# An antibody Fv against an archaeal KEOPS complex subunit

Target, a KEOPS complex subunit from Archaea: MFQCVIKIKNENAREILKSLEIENRGYVDSRLEGEYLIFEIKSNNFKSFYRTVDDLMNALSLAVNIMKE

Starting Fv, with VH and VL each numbered sequentially: VH: QVQLVESGGGVVQPGGSLRLSCAASGFTFSSYGMHWVRQVPGKGLEWVAIISHKSRVIYYADSVQGRFTISRDNSKKTLFLRMNSLRAEDTAVYYCAKDDGGEFVFDYWGQGTLVTVSS VL: DIQMTQSPSTLSASVGDRVTITCRASQGIDSDLAWYQQKPGKAPKLLIYKNSNLHSGVPSRFSGSGSGTEFTLTITSLQPEDFATYYCQQSYSRITFGQGTKVEIK

Co-folded model of the target and the binder:
């Protein structure tokens, strides 16, 4: 079992979560706690885990940058 | 056309440190994951580490976790491996290898650089 | 991690022979298997990925088959340039290689 937790503090947490369309991303669970956006990624397959984490991190980076504007 | 050239190998005492470099050319370096793979002369292959194209995901083999650090500089098209607390079992030829689109197969390899750890 | 065991360790063959190399995983790896060829003093060269897909530029005399825990690389008509060492590699749980199979001239 491969697993990772990502915790992001951002004032636009709700808008960021909405833009990521998490329901369409396998292996990812998410929740909001105030300004914190929390993701948990789990997979038994290393390749699937690696791709999911990398895709999510790249999408987060983009979403954060767009919301600054 | 694709070329990977390792450097920085040499002889070092146990407990010592080395930093390996891999110069890449002939492909868009910043678009691909990169790996280090090592081979004891005349023996089999052992995967060492992966770094994703933007350095957001990094993984190590258990045998080197906590002692080795993989990194990359995309502007200089260079991959690095910093090796600390070296042991005799780290003696090997170290290859820089290109990942084929996240398939975890190595479509291009460098020529290798030899690291020898001996007292 | 998943242990990859190749057999035989060494194989003697003549030009024109059909050669079969096997690779066994200590647990199921689906089809996350690759085969590499290595000649002395050179880095490995990718032959087959995802068990049965030929990498670009690899001759059609090379083929891969199997699934789960047992896999084979077949060379249907051995050529002089095929004398080399062959490695299997799994990518299901991290990355591990078989110990290699040396194909020698008989």
């Amino acid at each position: 079992m491969f697993q990772c937790v990502i915790k992001i503090k951002n004032e636009n947490a709700r808008e960021i979560l909405k833009s990521l369309e998490i329901e369409n991303r396998g292996y990812v669970d998410s929740r909001l706690e105030g300004e914190y956006l929390i993701f948990e990624i789990k997979s038994n397959n290393f390749k699937s885990f690696y791709r999911t984490v990398d895709d999510l991190m790249n999408a987060l980076s983009l979403a954060v940058n767009i919301m600054k504007e | 056309q694709v070329q990977l050239v390792e450097s920085g190998g040499g002889v070092v005492q146990p407990g010592g440190s080395l930093r390996l470099s891999c110069a890449a050319s002939g492909f868009t370096f910043s678009s691909y994951g990169m790996h280090w793979v090592r081979q004891v002369p005349g023996k089999g292959l052992e995967w060492v580490a992966i770094i994703s194209h933007k350095s957001r995901v990094i993984y190590y083999a258990d045998s080197v976790q906590g002692r080795f650090t993989i990194s990359r500089d995309n502007s200089k098209k260079t991959l690095f491996l910093r090796m600390n607390s070296l042991r005799a079992e780290d003696t090997a030829v170290y290859y820089c290898a290109k990942d084929d689109g996240g398939e975890f197969v190595f479509d291009y390899w460098g020529q290798g650089t030899l690291v020898t750890v001996s007292s | 991690d998943i242990q990859m065991t190749q057999s035989p360790s060494t194989l003697s063959a003549s030009v024109g022979d059909r050669v079969t190399i096997t690779c066994r995983a200590s647990q199921g790896i689906d089809s996350d298997l690759a085969w590499y060829q290595q000649k002395p003093g050179k880095a490995p060269k990718l032959l087959i990925y995802k068990n049965s897909n030929l990498h670009s530029g690899v001759p059609s005399r090379f083929s891969g088959s199997g699934s789960g825990t047992e896999f084979t690389l077949t060379i249907t008509s051995l050529q002089p340039e095929d004398f080399a060492t062959y490695y299997c590699q799994q990518s299901y749980s991290r990355i591990t290689f078989g110990q290699g199979t040396k194909v020698e001239i008989k």

Nothing here was measured: the structures were computed, and every binding outcome was inferred from them.

## CDR-H3 and its neighbours

VH E103→L replaced a CDR-H3 glutamate that formed salt bridges with target K47 and R51. This mutant was predicted to engage the target less strongly than the starting design, which remained the baseline. No reliable complex emerged, probably because leucine left two positive charges without their acidic partner.

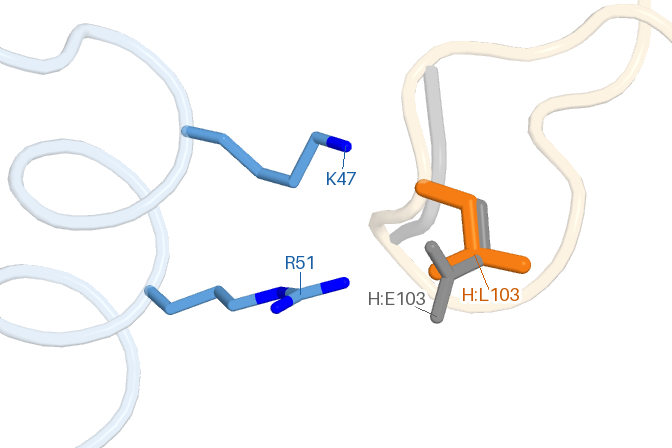
VH E103→L beside target K47 and R51, overlaid on the baseline pose, with the old side chain gray, the new one orange and target residues blue. Dashes in these pictures mark polar contacts in a single prediction; the description keeps to bonds found in a majority of the models.

VH S52→Q + G102→Y changed a CDR-H2 serine lying against target Y50 and a CDR-H3 glycine whose backbone hydrogen-bonded to target R51. With both swaps present, predicted binding appeared diminished, and the docking was uncertain. Either larger side chain might have crowded the interface, but their effects could not be separated.

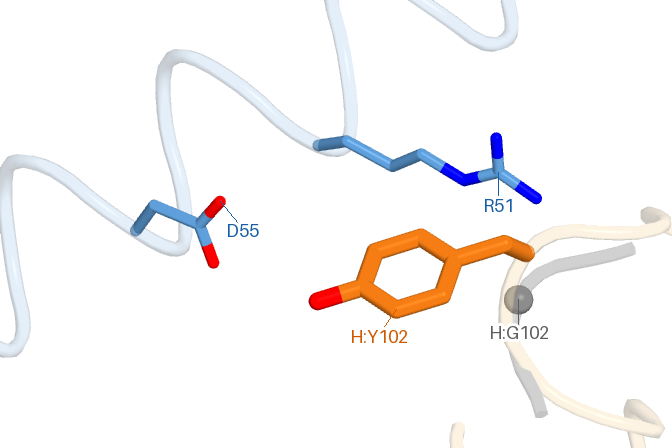
VH G102→Y overlaid on the baseline pose, with target R51 and D55.

## The CDR-H2 loop

VH R56→N shortened an arginine that rested on target M57 and N58 and hydrogen-bonded to N58 and S61. The prediction was essentially no change in binding, so the baseline stood. Asparagine kept only the M57 contact, suggesting that the arginine's hydrogen bonds added little overall.

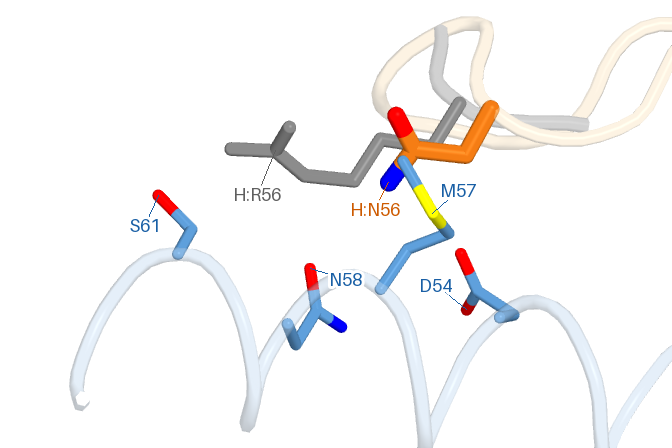
VH R56→N with target D54, M57, N58 and S61.

VH R56→L put a nonpolar side chain at the same site. In this binder, the swap boosted predicted binding, and the mutant became the baseline. Leucine lay against target M57 and N58 without hydrogen bonds. Elsewhere, VH Y59 gained contact with target Y50, and VL D32 nestled against target K47. Leucine probably suited the greasy methionine, covering it without the cost of partly burying a charge.

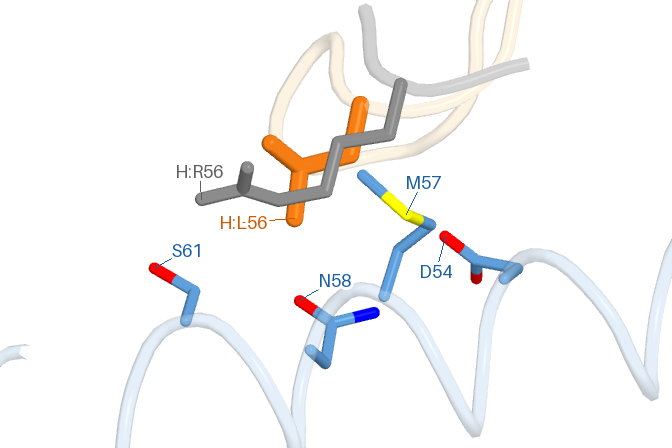
VH R56→L with target D54, M57, N58 and S61.

VH V57→I added a carbon to a valine seated against target Y50, V53 and D54. Predicted binding came out far weaker than for the baseline, and the mutant had no dependable pose. Valine may already have filled the space against the target helix, leaving no room for even this conservative swap.

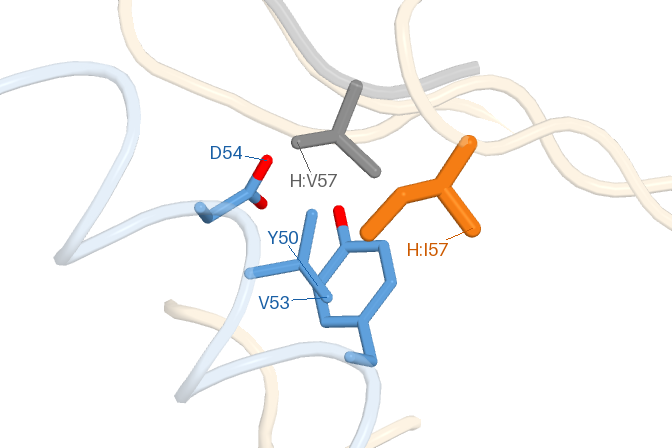
VH V57→I with target Y50, V53 and D54.

## Around target K47 and N58

VH G101→E + F104→K introduced two charges into CDR-H3. The glycine had only grazed target R51, while the phenylalanine sat against target F46, K47 and Y50. The double mutant was predicted to engage the target far less strongly than the baseline, and its placement was unresolved. Lysine would plausibly be unwelcome between aromatic rings and beside another lysine, but losing the flexible glycine could also have distorted the loop.

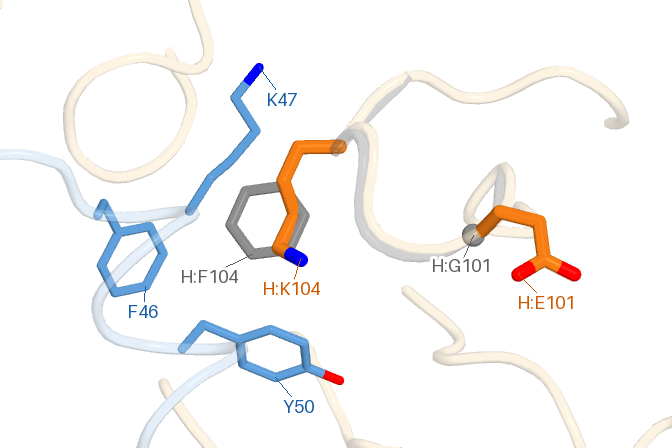
VH G101→E + F104→K overlaid on the baseline pose, with target F46, K47 and Y50.

VH K54→Q removed a charge from a CDR-H2 residue that just brushed target N58. Computed binding appeared unaffected, and the baseline kept its lysine. Glutamine made the same glancing contact, as would be expected of a tolerant position at the rim.

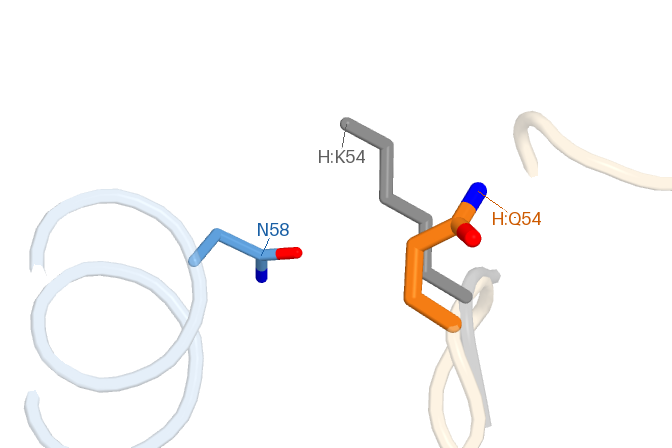
VH K54→Q with target N58.

## The light chain and nearby VH contacts

VL D32→N neutralized a CDR-L1 aspartate that hydrogen-bonded to target N45 and lay against target K47, forming a salt bridge with it. The result was a far worse predicted binder, with no trustworthy docking. Asparagine has nearly the same shape and can still hydrogen-bond, so the missing negative charge was the likely cause.

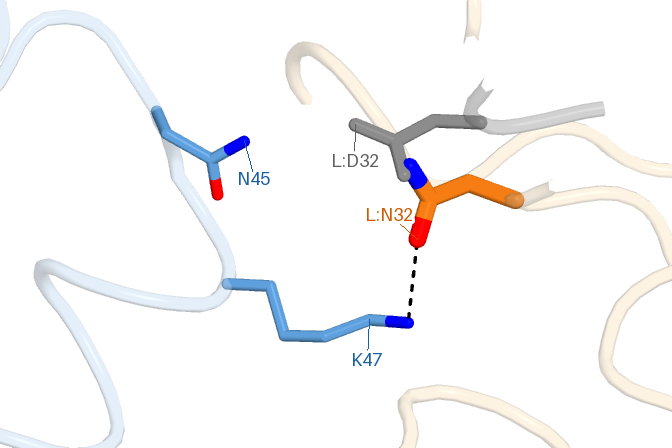
VL D32→N with target N45 and K47.

VH K54→Q + VL R94→Y paired the rim swap with a change to a CDR-L3 arginine that, in the baseline, only skimmed target F2 and F46. Together they boosted predicted binding, and both entered the baseline. VH Q54 still just brushed target N58, while VL Y94 settled against both phenylalanines, and VH Y59 lost its contact with target Y50. Since VH K54→Q alone had made little difference, the gain probably came from the tyrosine, whose ring suited this aromatic patch.

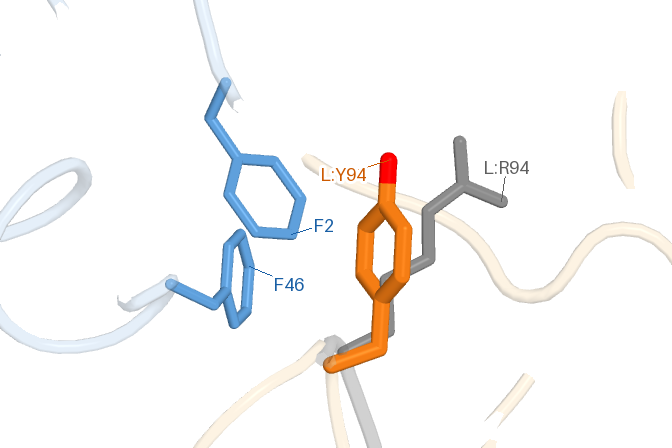
VL R94→Y with target F2 and F46.

VH I50→M altered a CDR-H2 isoleucine in contact with target Y50. Modelled binding came out weaker than for the baseline, although methionine kept that contact and also reached target F46. The contacts did not explain the loss, though a flexible chain may have supported the tyrosine less well than a branched one.

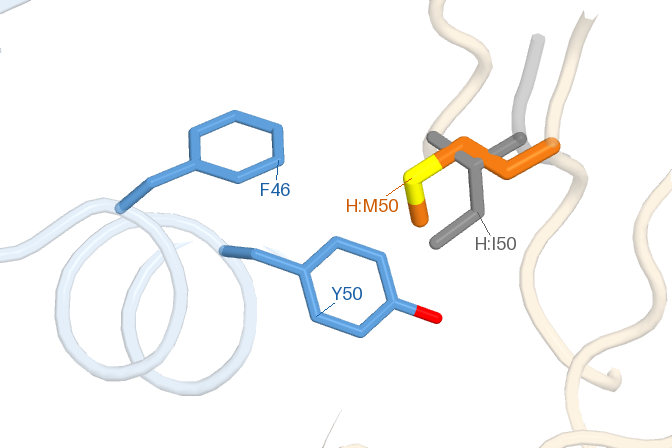
VH I50→M with target F46 and Y50.

## Revisiting VH 56 and VL 32

VH L56→T exchanged the leucine covering target M57 and N58 for a smaller, polar residue. This mutant was predicted to engage the target less strongly than the baseline. Threonine still touched M57 and gained a hydrogen bond to target D54, but lost N58. As with arginine, hydrogen bonding here seemed to be worth less than leucine's nonpolar coverage.

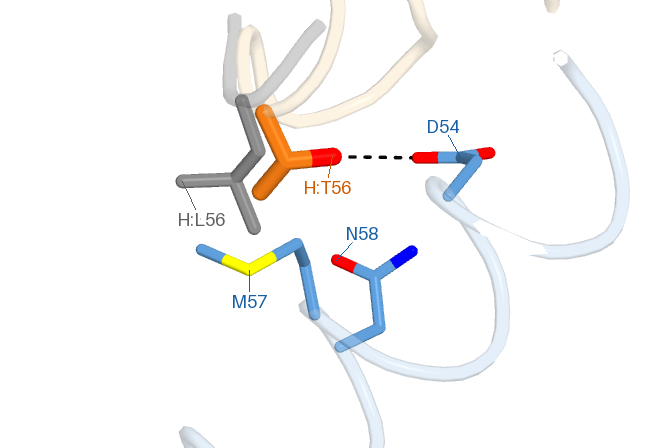
VH L56→T with target D54, M57 and N58.

VL D32→L put a hydrophobic residue in place of the aspartate paired with target N45 and K47. In its presence, predicted binding appeared diminished. Leucine only grazed those residues, making neither the hydrogen bond nor the salt bridge. Both neutral replacements had lost ground, pointing to a need for the charge, though the contacts did not show why asparagine had fared worse.

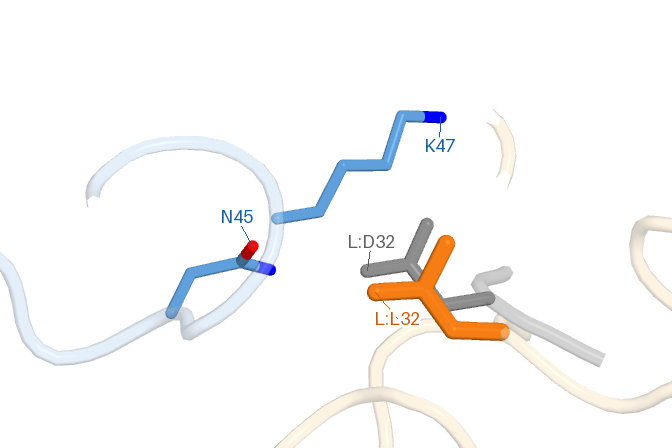
VL D32→L with target N45 and K47.

## CDR-H3 and CDR-L3 around target F46

VH F104→M + VL Y94→R removed two aromatic rings, the first lying against target F46, K47 and Y50, the second against target F2 and F46. The prediction was a worse binder, and the baseline stood. Both new side chains touched the same partners as before. Undoing the earlier tyrosine swap might account for the loss, but the methionine's share was unknown.

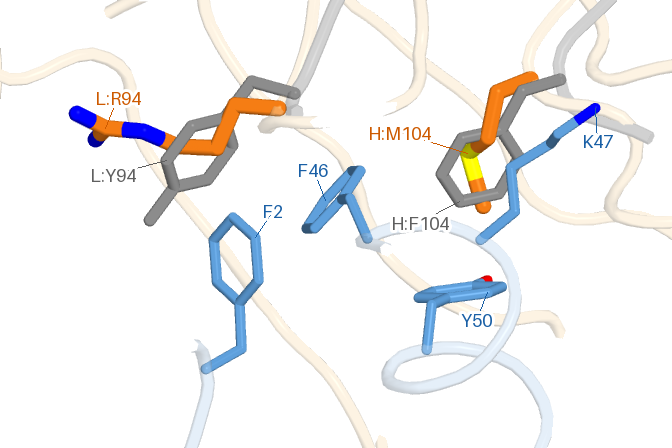
VH F104→M + VL Y94→R with target F2, F46, K47 and Y50.

VL S93→G trimmed a CDR-L3 serine that made only light contact with target F2 and F46. The swap boosted computed binding and joined the baseline. Glycine's contacts were just as light, so they offered no explanation. Its extra backbone freedom may have helped the neighbouring VL Y92 and Y94 settle.

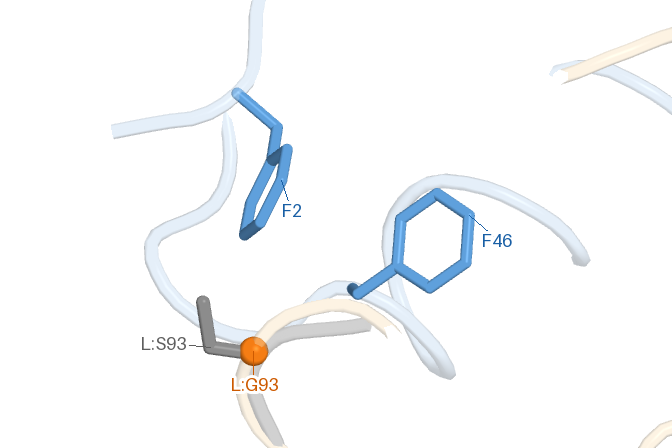
VL S93→G with target F2 and F46.

VH F104→L substituted a smaller hydrophobic side chain for the ring against target F46, K47 and Y50. Predicted binding came out stronger than for the baseline, and the swap was kept. Leucine retained all three contacts, and a new backbone-to-backbone hydrogen bond joined VL S91 to target K47. The reduced bulk may have let CDR-L3 approach more closely.

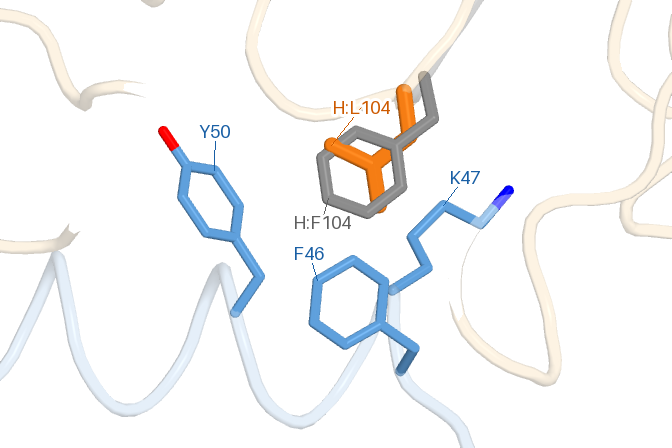
VH F104→L with target F46, K47 and Y50.

## The whole interface

That mutant was the best overall, with a confidently modelled interface and far better predicted binding than the start. It carried VH K54→Q + R56→L + F104→L and VL S93→G + R94→Y.

Final sequence: VH: QVQLVESGGGVVQPGGSLRLSCAASGFTFSSYGMHWVRQVPGKGLEWVAIISHQSLVIYYADSVQGRFTISRDNSKKTLFLRMNSLRAEDTAVYYCAKDDGGELVFDYWGQGTLVTVSS VL: DIQMTQSPSTLSASVGDRVTITCRASQGIDSDLAWYQQKPGKAPKLLIYKNSNLHSGVPSRFSGSGSGTEFTLTITSLQPEDFATYYCQQSYGYITFGQGTKVEIK

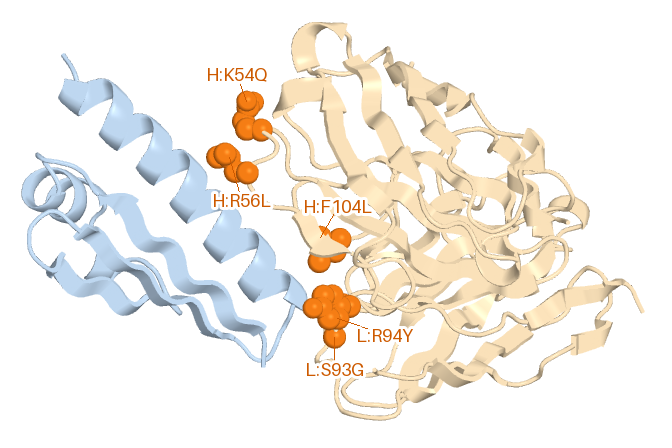
The final complex, with the target pale blue, the binder pale orange and side chains that differ from the start as orange spheres.

## What this target wants

The predictions favored acidic partners for the target's basic residues: VL D32 for K47, and VH E103 for K47 and R51. Around these, they favored well-fitted nonpolar contacts along the target helix: VH L104 against F46, K47 and Y50, VH I50 against Y50, VH V57 against Y50, V53 and D54, and VH L56 over M57 and N58. Target F2 and F46 appeared to prefer an aromatic partner at VL 94, with glycine beside it at VL 93.

VH Y59 and backbone hydrogen bonds from VH G102, VL S91 and VL Y92 also contributed contacts in the final model, while VH 54 accepted either lysine or glutamine.

The predictions argued against neutralizing either acid, enlarging VH V57, putting methionine at VH 50, or trading VH L56 for a polar residue. Added bulk at VH 52 and 102 and added charge at VH 101 and 104 were also disfavored, though each was tested only as a pair.